User: I'd like to work through a designed minibinder against the YokE-like PH domain-containing protein, one mutant at a time. Here are the sequences.
Target: MPNLEEIKQQLSHVGGIENLFGRKEIKELPAILWDNEIVEGMITGTYNNGMGALFATNKRLIFVDKGLLFGLKVEDFPLDKITSIQYETGLIFGKITIFASGNKAVIKDTEKNLTRNFSEIIRVKIDNFNKKPEDVNTQISPENIELSMEDKIQQLERLLKLKEAGILTDEELATQKAKILN
Starting binder: SELEELSEEELEREKEELREWLRRLIAKNGGPVVFKVDGIEYFIPDDDQFERALKRLFKAIVAAARRRARQ

Predicted structure:
């Protein structure tokens, strides 16, 4: 579960944030993000007449608008629902248009110097999501390890030590023993 | 190069956009704000000095954009 310090670290290279707003919105992220969700970018902007911040994560885009005293508006755009993204830049600001499921969301007044880079991050994420993540090789998870009998014996000895220490009940030991021998 | 070709009408439209945006930002902040351009901080008050500060900030933004276009 990402906490505020982890989120700040994930955002450590976002330029311009300290000069505008978005700190209120960043503080709301711990309650909004899912377990294992990583923030990979942010940009301030205006959406539905509310000033706030658009965050890009490994799962979605999230627009957060935190009111001065009260009020929090959160709208997310899951990456698998986004069909395309467009951006434009002017003298002072940029604009990002998100196309999703026959609708569009327009984020106005974005930081000009970040608009292109943020939009390109999103385009990469959309492209990666469309390439079917289940093609990922699972070699990193437990590779198919042939446990030798000696390894099984060592695991069983450790379980017995836990039983003798009073940490496991007889039922728990039987359950774990079956998992090791299977 | 594109910024060097903006007409007086286009510059005025951009300034109006900045004015509206700053008013919204002041409202969201509940008071004056600071805007940084190329390392220089510009104080934008929520009082009768607002228009003077807007002119100063906009001039700085345009100058910064023109410098970057020539690099």
């Amino acid at each position: 579960m990402p906490n505020l310090e982890e989120i700040k670290q994930q955002l450590s290279h976002v330029g311009g944030i300290e000069n505008l707003f978005g700190r209120k919105e960043i503080k709301e992220l711990p309650a909004i993000l899912w377990d294992n969700e990583i923030v990979e970018g942010m940009i301030t902007g205006t959406y539905n007449n509310g000033m706030g911040a658009l965050f890009a994560t490994n799962k979605r885009l999230i627009f957060v608008d935190k009111g001065l005293l009260f009020g929090l508006k959160v709208e997310d755009f899951p990456l698998d629902k986004i069909t395309s993204i467009q951006y434009e830049t002017g003298l002072i600001f940029g604009k990002i248009t998100i196309f999703a499921s026959g609708n569009k969301a327009v984020i106005k007044d974005t930081e000009k110097n970040l608009t292109r880079n943020f939009s390109e991050i999103i385009r990469v994420k959309i492209d990666n999501f469309n390439k079917k993540p289940e093609d990922v090789n699972t070699q990193i998870s437990p590779e198919n390890i042939e446990l030798s009998m000696e390894d099984k014996i060592q695991q069983l000895e450790r379980l017995l030590k836990l039983k003798e220490a009073g940490i496991l009940t007889d039922e728990e030991l039987a359950t774990q023993k079956a998992k090791i021998l299977n | 190069s594109e910024l060097e070709e903006l007409s007086e009408e286009e510059l005025e439209r951009e300034k109006e956009e900045l004015r509206e945006w700053l008013r919204r930002l002041i409202a969201k902040n509940g008071g004056p704000v600071v805007f940084k351009v190329d390392g220089i901080e510009y104080f934008i008050p929520d009082d009768d000095q607002f228009e003077r500060a807007l002119k100063r900030l906009f001039k700085a933004i345009v100058a910064a954009a023109r410098r970057r276009a020539r690099q």
How does the starting design sit?

Advisor: Mostly through helix 1, with helix 2 helping. On the binder's helix 1, W21 spreads over the target's L20, F21, M51 and F93 and also meets its D109. L18 rests on the target's I92, and L25 on its F21 and M51. K28, lower on that helix, forms salt bridges with the target's E25 and D65, and its side chain hydrogen-bonds to the backbone of M51 and K66. From helix 2, F58 and I61 cover the target's L91 and I92. Everything here, poses and outcomes alike, comes from computed structures judged at the binding interface, not from experiments, so whether any design really binds is unknown.

User: The first mutant is L18I/R24N/G30Y. In the parent, L18 contacts the target's I92, R24 lies against its M51, and loop residue G30 only grazes its L68. What happens?

Advisor: The mutant strongly underperforms in silico, and the parent stays. The model no longer settles on a reliable placement, so there are no new contacts to read. One possible reason is that N24 is shorter than arginine and covers less of M51, but the three edits can't be separated.

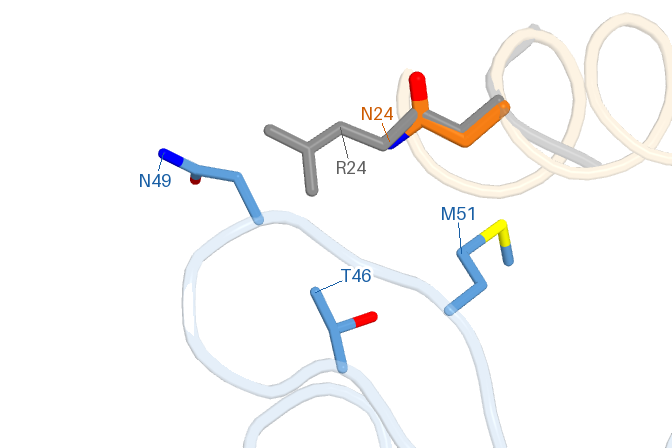
R24N on binder helix 1, with the old side chain in gray, the new one in orange and the target's T46, N49 and M51 in blue. Here and below, any dashes link polar atoms that lie close in one sampled model; a bond that most other predictions lack is treated as absent in the text.

User: Next is L18Q/K28N. L18 covers the target's I92, and K28 holds the salt bridges to its E25 and D65.

Advisor: Predicted binding is sharply reduced, so the parent is kept. Again the pose is unreliable. Asparagine has no charge to pair with E25 and D65, and glutamine puts a polar group where leucine met isoleucine. Either could contribute.

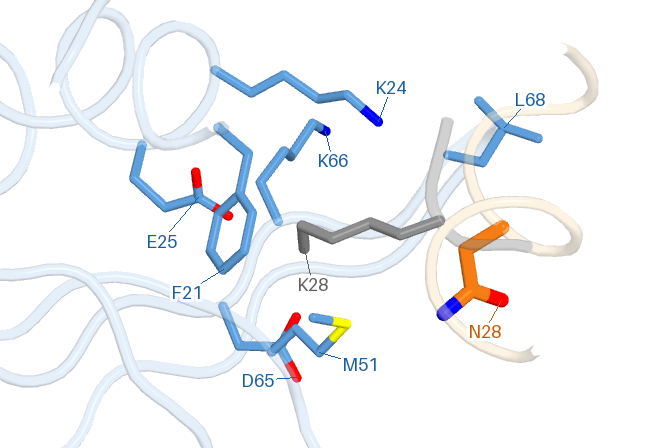
K28N beside the target's K24, E25, M51, D65 and K66.

User: What about K28P alone? That's the same lysine, with the same contacts.

Advisor: It is predicted to be severely damaging, and the parent stands. No dependable pose remains. This time a single edit carries the whole effect. Proline has no positive charge for the target's acids and also tends to disrupt helices, so both may matter.

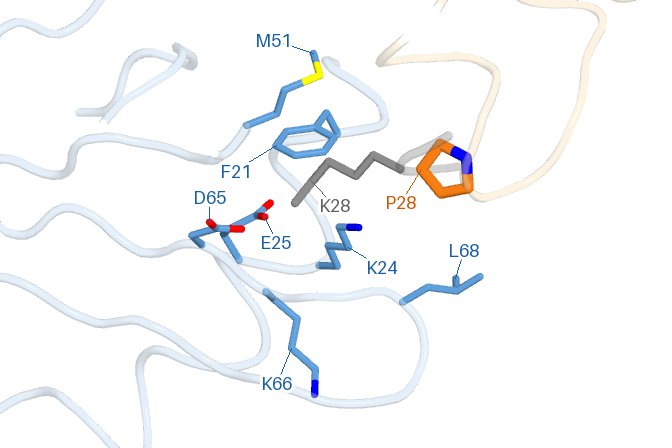
K28P beside the target's K24, E25, M51, D65 and K66.

User: And R24H/I61W? R24 touches the target's M51, and I61 on helix 2 touches its I92.

Advisor: This mutant falls far below the parent in silico and isn't carried forward. Its placement is too uncertain to interpret. Tryptophan is much bulkier than isoleucine and may not fit against I92, though histidine at 24 could equally be involved.

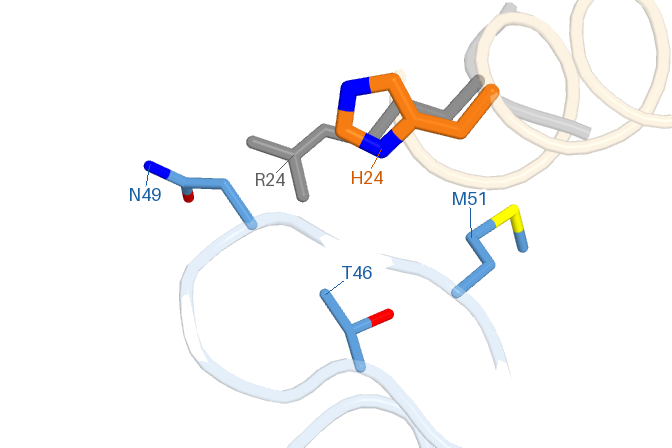
R24H near the target's T46, N49 and M51.

User: Now E14N/D38E. E14 is on helix 1 against the target's L91, while D38 is in a loop with no steady target contact.

Advisor: This one outperforms the parent in silico and becomes the new parent. N14 still rests on L91, E38 still touches nothing steadily, and the binder's L3 loses its contact with L91. Removing a charge beside a greasy leucine is a plausible reason, but the edits came together.

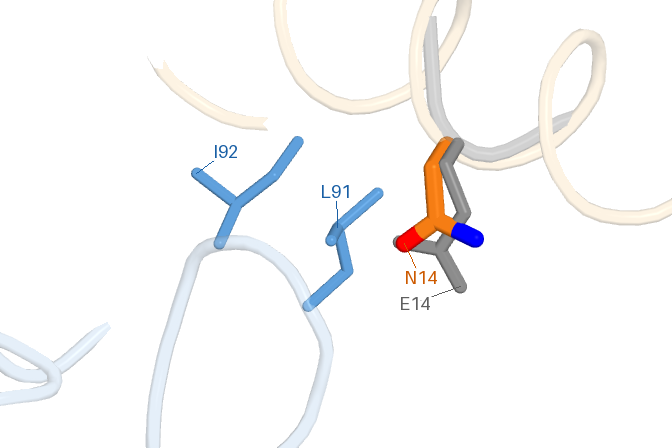
E14N beside the target's L91 and I92.

User: From that parent, take E17Q/R24T/R68Q. E17 contacts the target's F93 and sits near its D109, a like charge. R24 touches M51 and hydrogen-bonds to the backbone of N49. R68, on helix 2, hydrogen-bonds to the target's N113.

Advisor: Predicted binding is essentially unchanged, so the parent stays. Q17 keeps F93 and gains a hydrogen bond to D109, T24 keeps only M51, and Q68 has little left with N113. Gains and losses may cancel, as the neutral glutamine eases the clash of charges while two polar contacts fade.

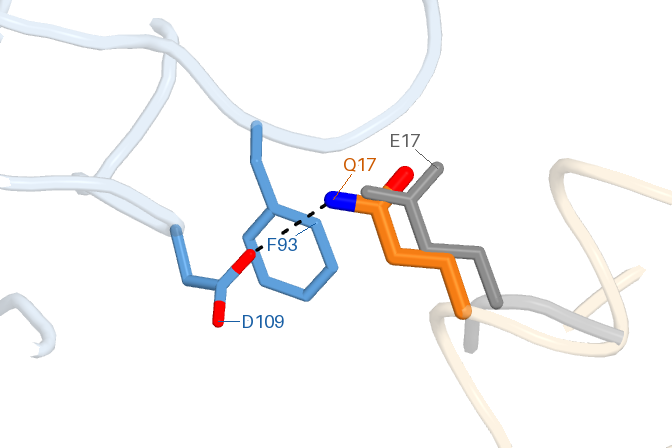
E17Q facing the target's F93 and D109.

User: How about N14I/E17V/W21Y? N14 rests on the target's L91, E17 on F93 near D109, and W21 on M51, F93 and D109.

Advisor: It is predicted to be highly damaging, and the parent remains. The model finds no trustworthy pose. Tyrosine offers less aromatic surface than tryptophan, which may hurt at such a central position, but the other two edits could share the blame.

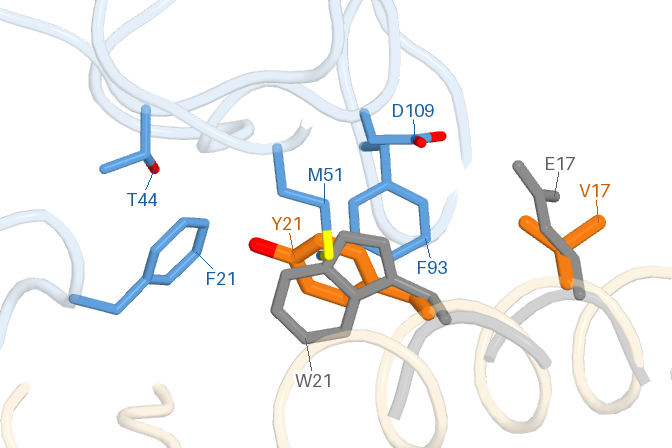
W21Y and E17V near the target's F21, M51, F93 and D109.

User: N14F/L18S/G30I next. N14 is against the target's L91, L18 against I92, and G30 barely meets L68.

Advisor: The mutant underperforms by a wide margin in silico, leaving the parent in place. Its pose, too, can't be trusted. Serine is small and polar, a poor replacement for leucine against I92, though that is only one of three changes.

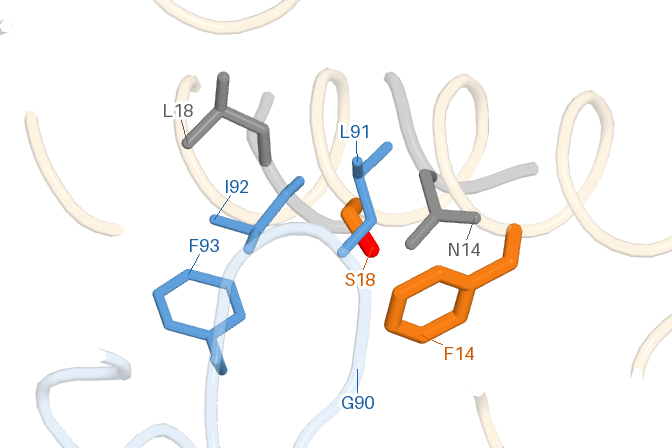
N14F and L18S near the target's L91, I92 and F93.

User: Then N14E/K36R/R56A. The first edit restores the starting residue at 14, beside the target's L91. K36, on strand 1, brushes the target's N19, and R56 on helix 2 makes no steady contact.

Advisor: Predicted binding is reduced, and the parent is retained. E14 still lies on L91, and R36 only skims the target's G16, I17 and E18. The unedited E17 loses F93 and its place near D109. A charge returning beside L91 may be unfavorable, in line with the earlier gain from E14N/D38E, but neither mutant isolates position 14.

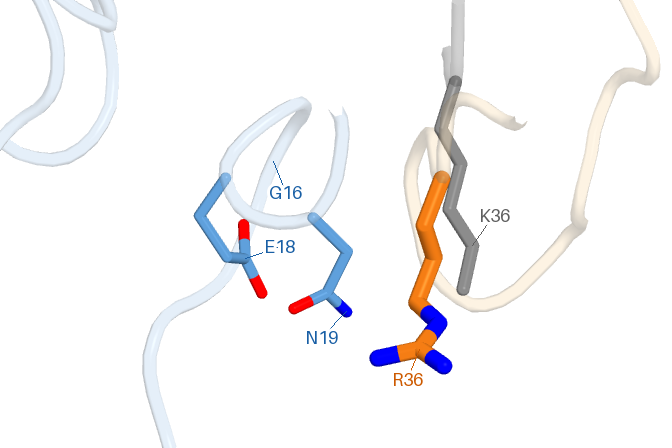
K36R near the target's G16, E18 and N19.

User: Consider E2D/E17Q/R24L. E2 is in a loop without steady contact, E17 still sits on the target's F93 near D109, and R24 has M51 and the backbone of N49.

Advisor: It is predicted to be advantageous, and it becomes the parent. Q17 keeps F93 and hydrogen-bonds to D109. L24 gives up the N49 bond but stays on M51, and the binder's L18 now reaches F93 as well as I92. Greasy leucine suits methionine, and neutral glutamine suits D109 better than glutamate does. No mutant tells us how much each contributes.

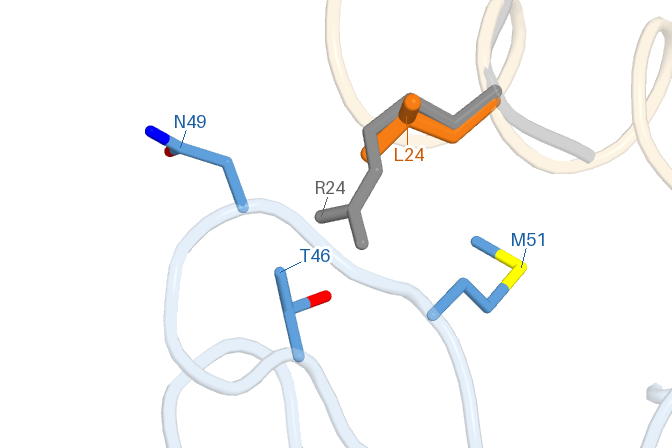
R24L beside the target's T46, N49 and M51.

User: On this new parent, what does L18F/L25N do? L18 touches the target's I92 and F93, and L25 touches F21 and M51.

Advisor: Predicted binding drops steeply, so the parent holds. F18 keeps F93 but loses I92, N25 still meets F21 and M51, and the binder's F58 lets go of L91. Phenylalanine's bulk may disturb the fit at 18, and asparagine is a polar partner for F21 and M51. The pair can't be split.

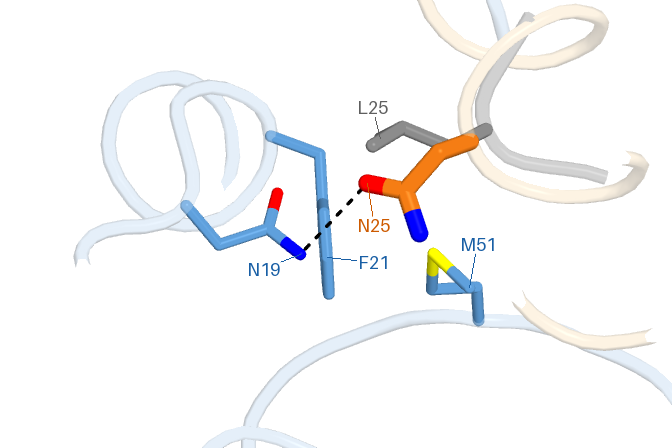
L25N near the target's N19, F21 and M51.

User: And W21F/V37A/F58S? W21 covers the target's M51 and F93 and meets D109, V37 on strand 1 has no steady contact, and F58 covers L91 and I92.

Advisor: This mutant underperforms the parent in silico and is dropped. F21 on the binder keeps all the contacts W21 had, while S58 loses both of its own. Swapping a large aromatic for a small polar residue is the likeliest reason, though not an isolated one.

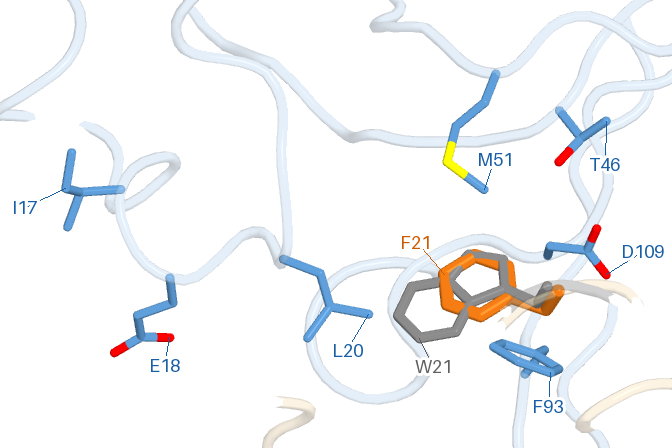
W21F near the target's L20, M51, F93 and D109.

User: V34A is a single edit on strand 1, where V34 has no steady target contact.

Advisor: It is predicted to be tolerated, with no real change, and the parent stays. A34 makes no steady contact either, which fits a position that contributes little directly to the interface.

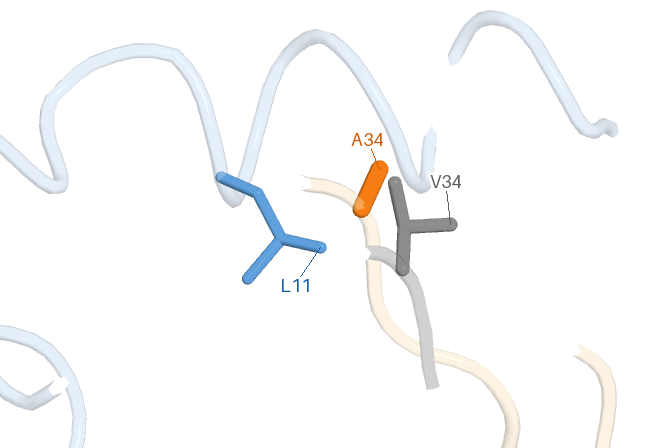
V34A, with the target's L11 drawn nearby.

User: Another single edit, L25A, removes most of a side chain that sits on the target's F21 and M51.

Advisor: Predicted binding is improved, and L25A joins the parent. A25 still touches both F21 and M51. Perhaps the smaller nonpolar side chain relieves crowding there, but the contacts alone don't prove it.

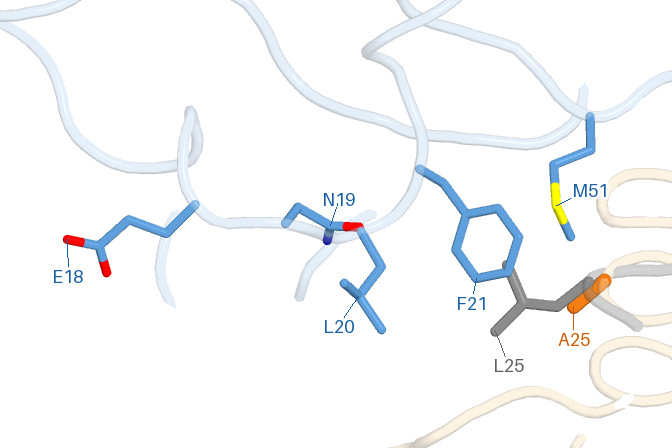
L25A near the target's L20, F21 and M51.

User: What of L3V/Q49D? L3, in the leading loop, only grazes the target's L91, and Q49 on helix 2 has no steady contact.

Advisor: The mutant performs about level with the parent, which is kept. V3 loses the faint touch on L91, and D49 gains nothing. Neither residue had much contact to lose.

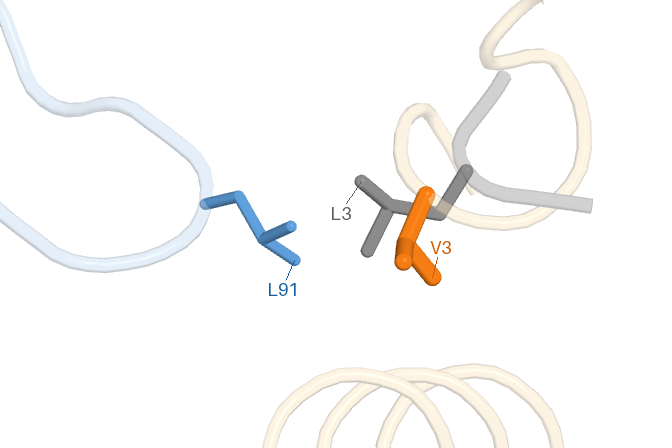
L3V near the target's L91.

User: Last, K59D/A65L, both on helix 2. K59 has no steady contact, and A65 just brushes the target's L91.

Advisor: Predicted binding is reduced, so the parent remains. L65 actually packs against L91, while D59 still touches nothing steadily. The contacts don't explain the loss, and the two edits can't be told apart.

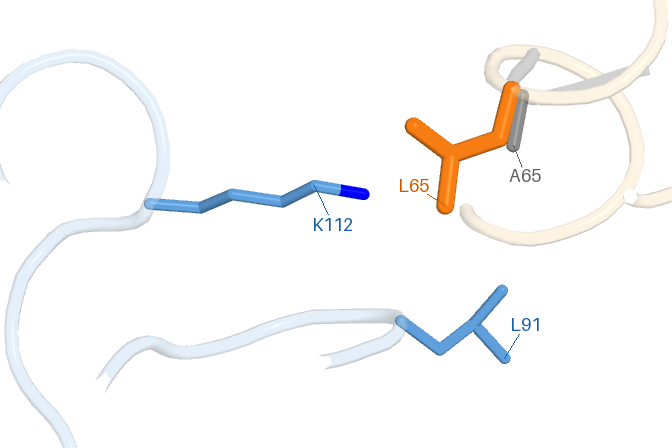
A65L near the target's L91 and K112.

User: So which design finishes on top, and what does this target want from a binder?

Advisor: The best is the parent carrying E2D, E14N, E17Q, R24L, L25A and D38E, predicted to be far better than the starting design.
Final binder: SDLEELSEEELERNKEQLREWLRLAIAKNGGPVVFKVEGIEYFIPDDDQFERALKRLFKAIVAAARRRARQ

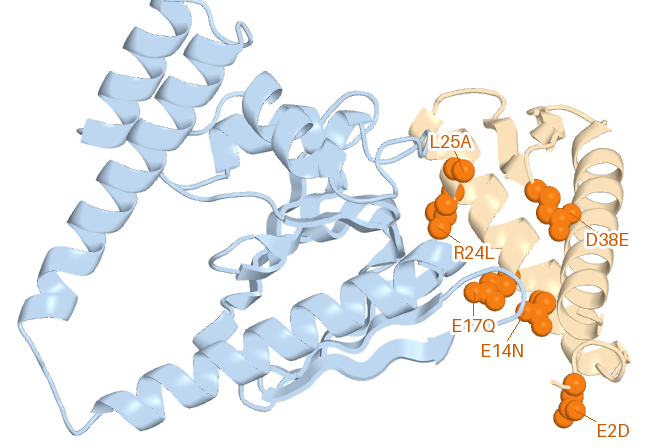
The whole final complex, with the target in pale blue, the binder in pale orange and the side chains that differ from the start as orange spheres.

Advisor: The predictions favor a mostly nonpolar helix 1 with a few well-placed polar groups. Position 28 wants lysine, whose charge answers the target's E25 and D65. K28P alone is severely damaging, and K28N appears in a mutant that fails too. Position 21 favors tryptophan over the target's F21, M51 and F93, since tyrosine and phenylalanine appear only in losing combinations. Position 18 favors leucine against I92 and F93, as isoleucine, glutamine, serine and phenylalanine all come with large losses, though never alone.

Position 25 favors a small nonpolar residue. Alanine's gain is isolated, while asparagine appears only in a failing pair. Near D109, position 17 seems to suit neutral, polar glutamine. At 24, leucine is in the best design and threonine in a neutral mutant, while asparagine and histidine accompany heavy losses. Position 14, beside L91, seems to prefer asparagine to glutamate, isoleucine or phenylalanine, but only in combinations.

On helix 2, keeping F58 and I61 over L91 and I92 looks sensible, with serine at 58 and tryptophan at 61 best avoided. More contact is not automatically better, as A65L shows. Of all these lessons, only those from K28P, V34A and L25A rest on single edits; the rest are worth testing one at a time.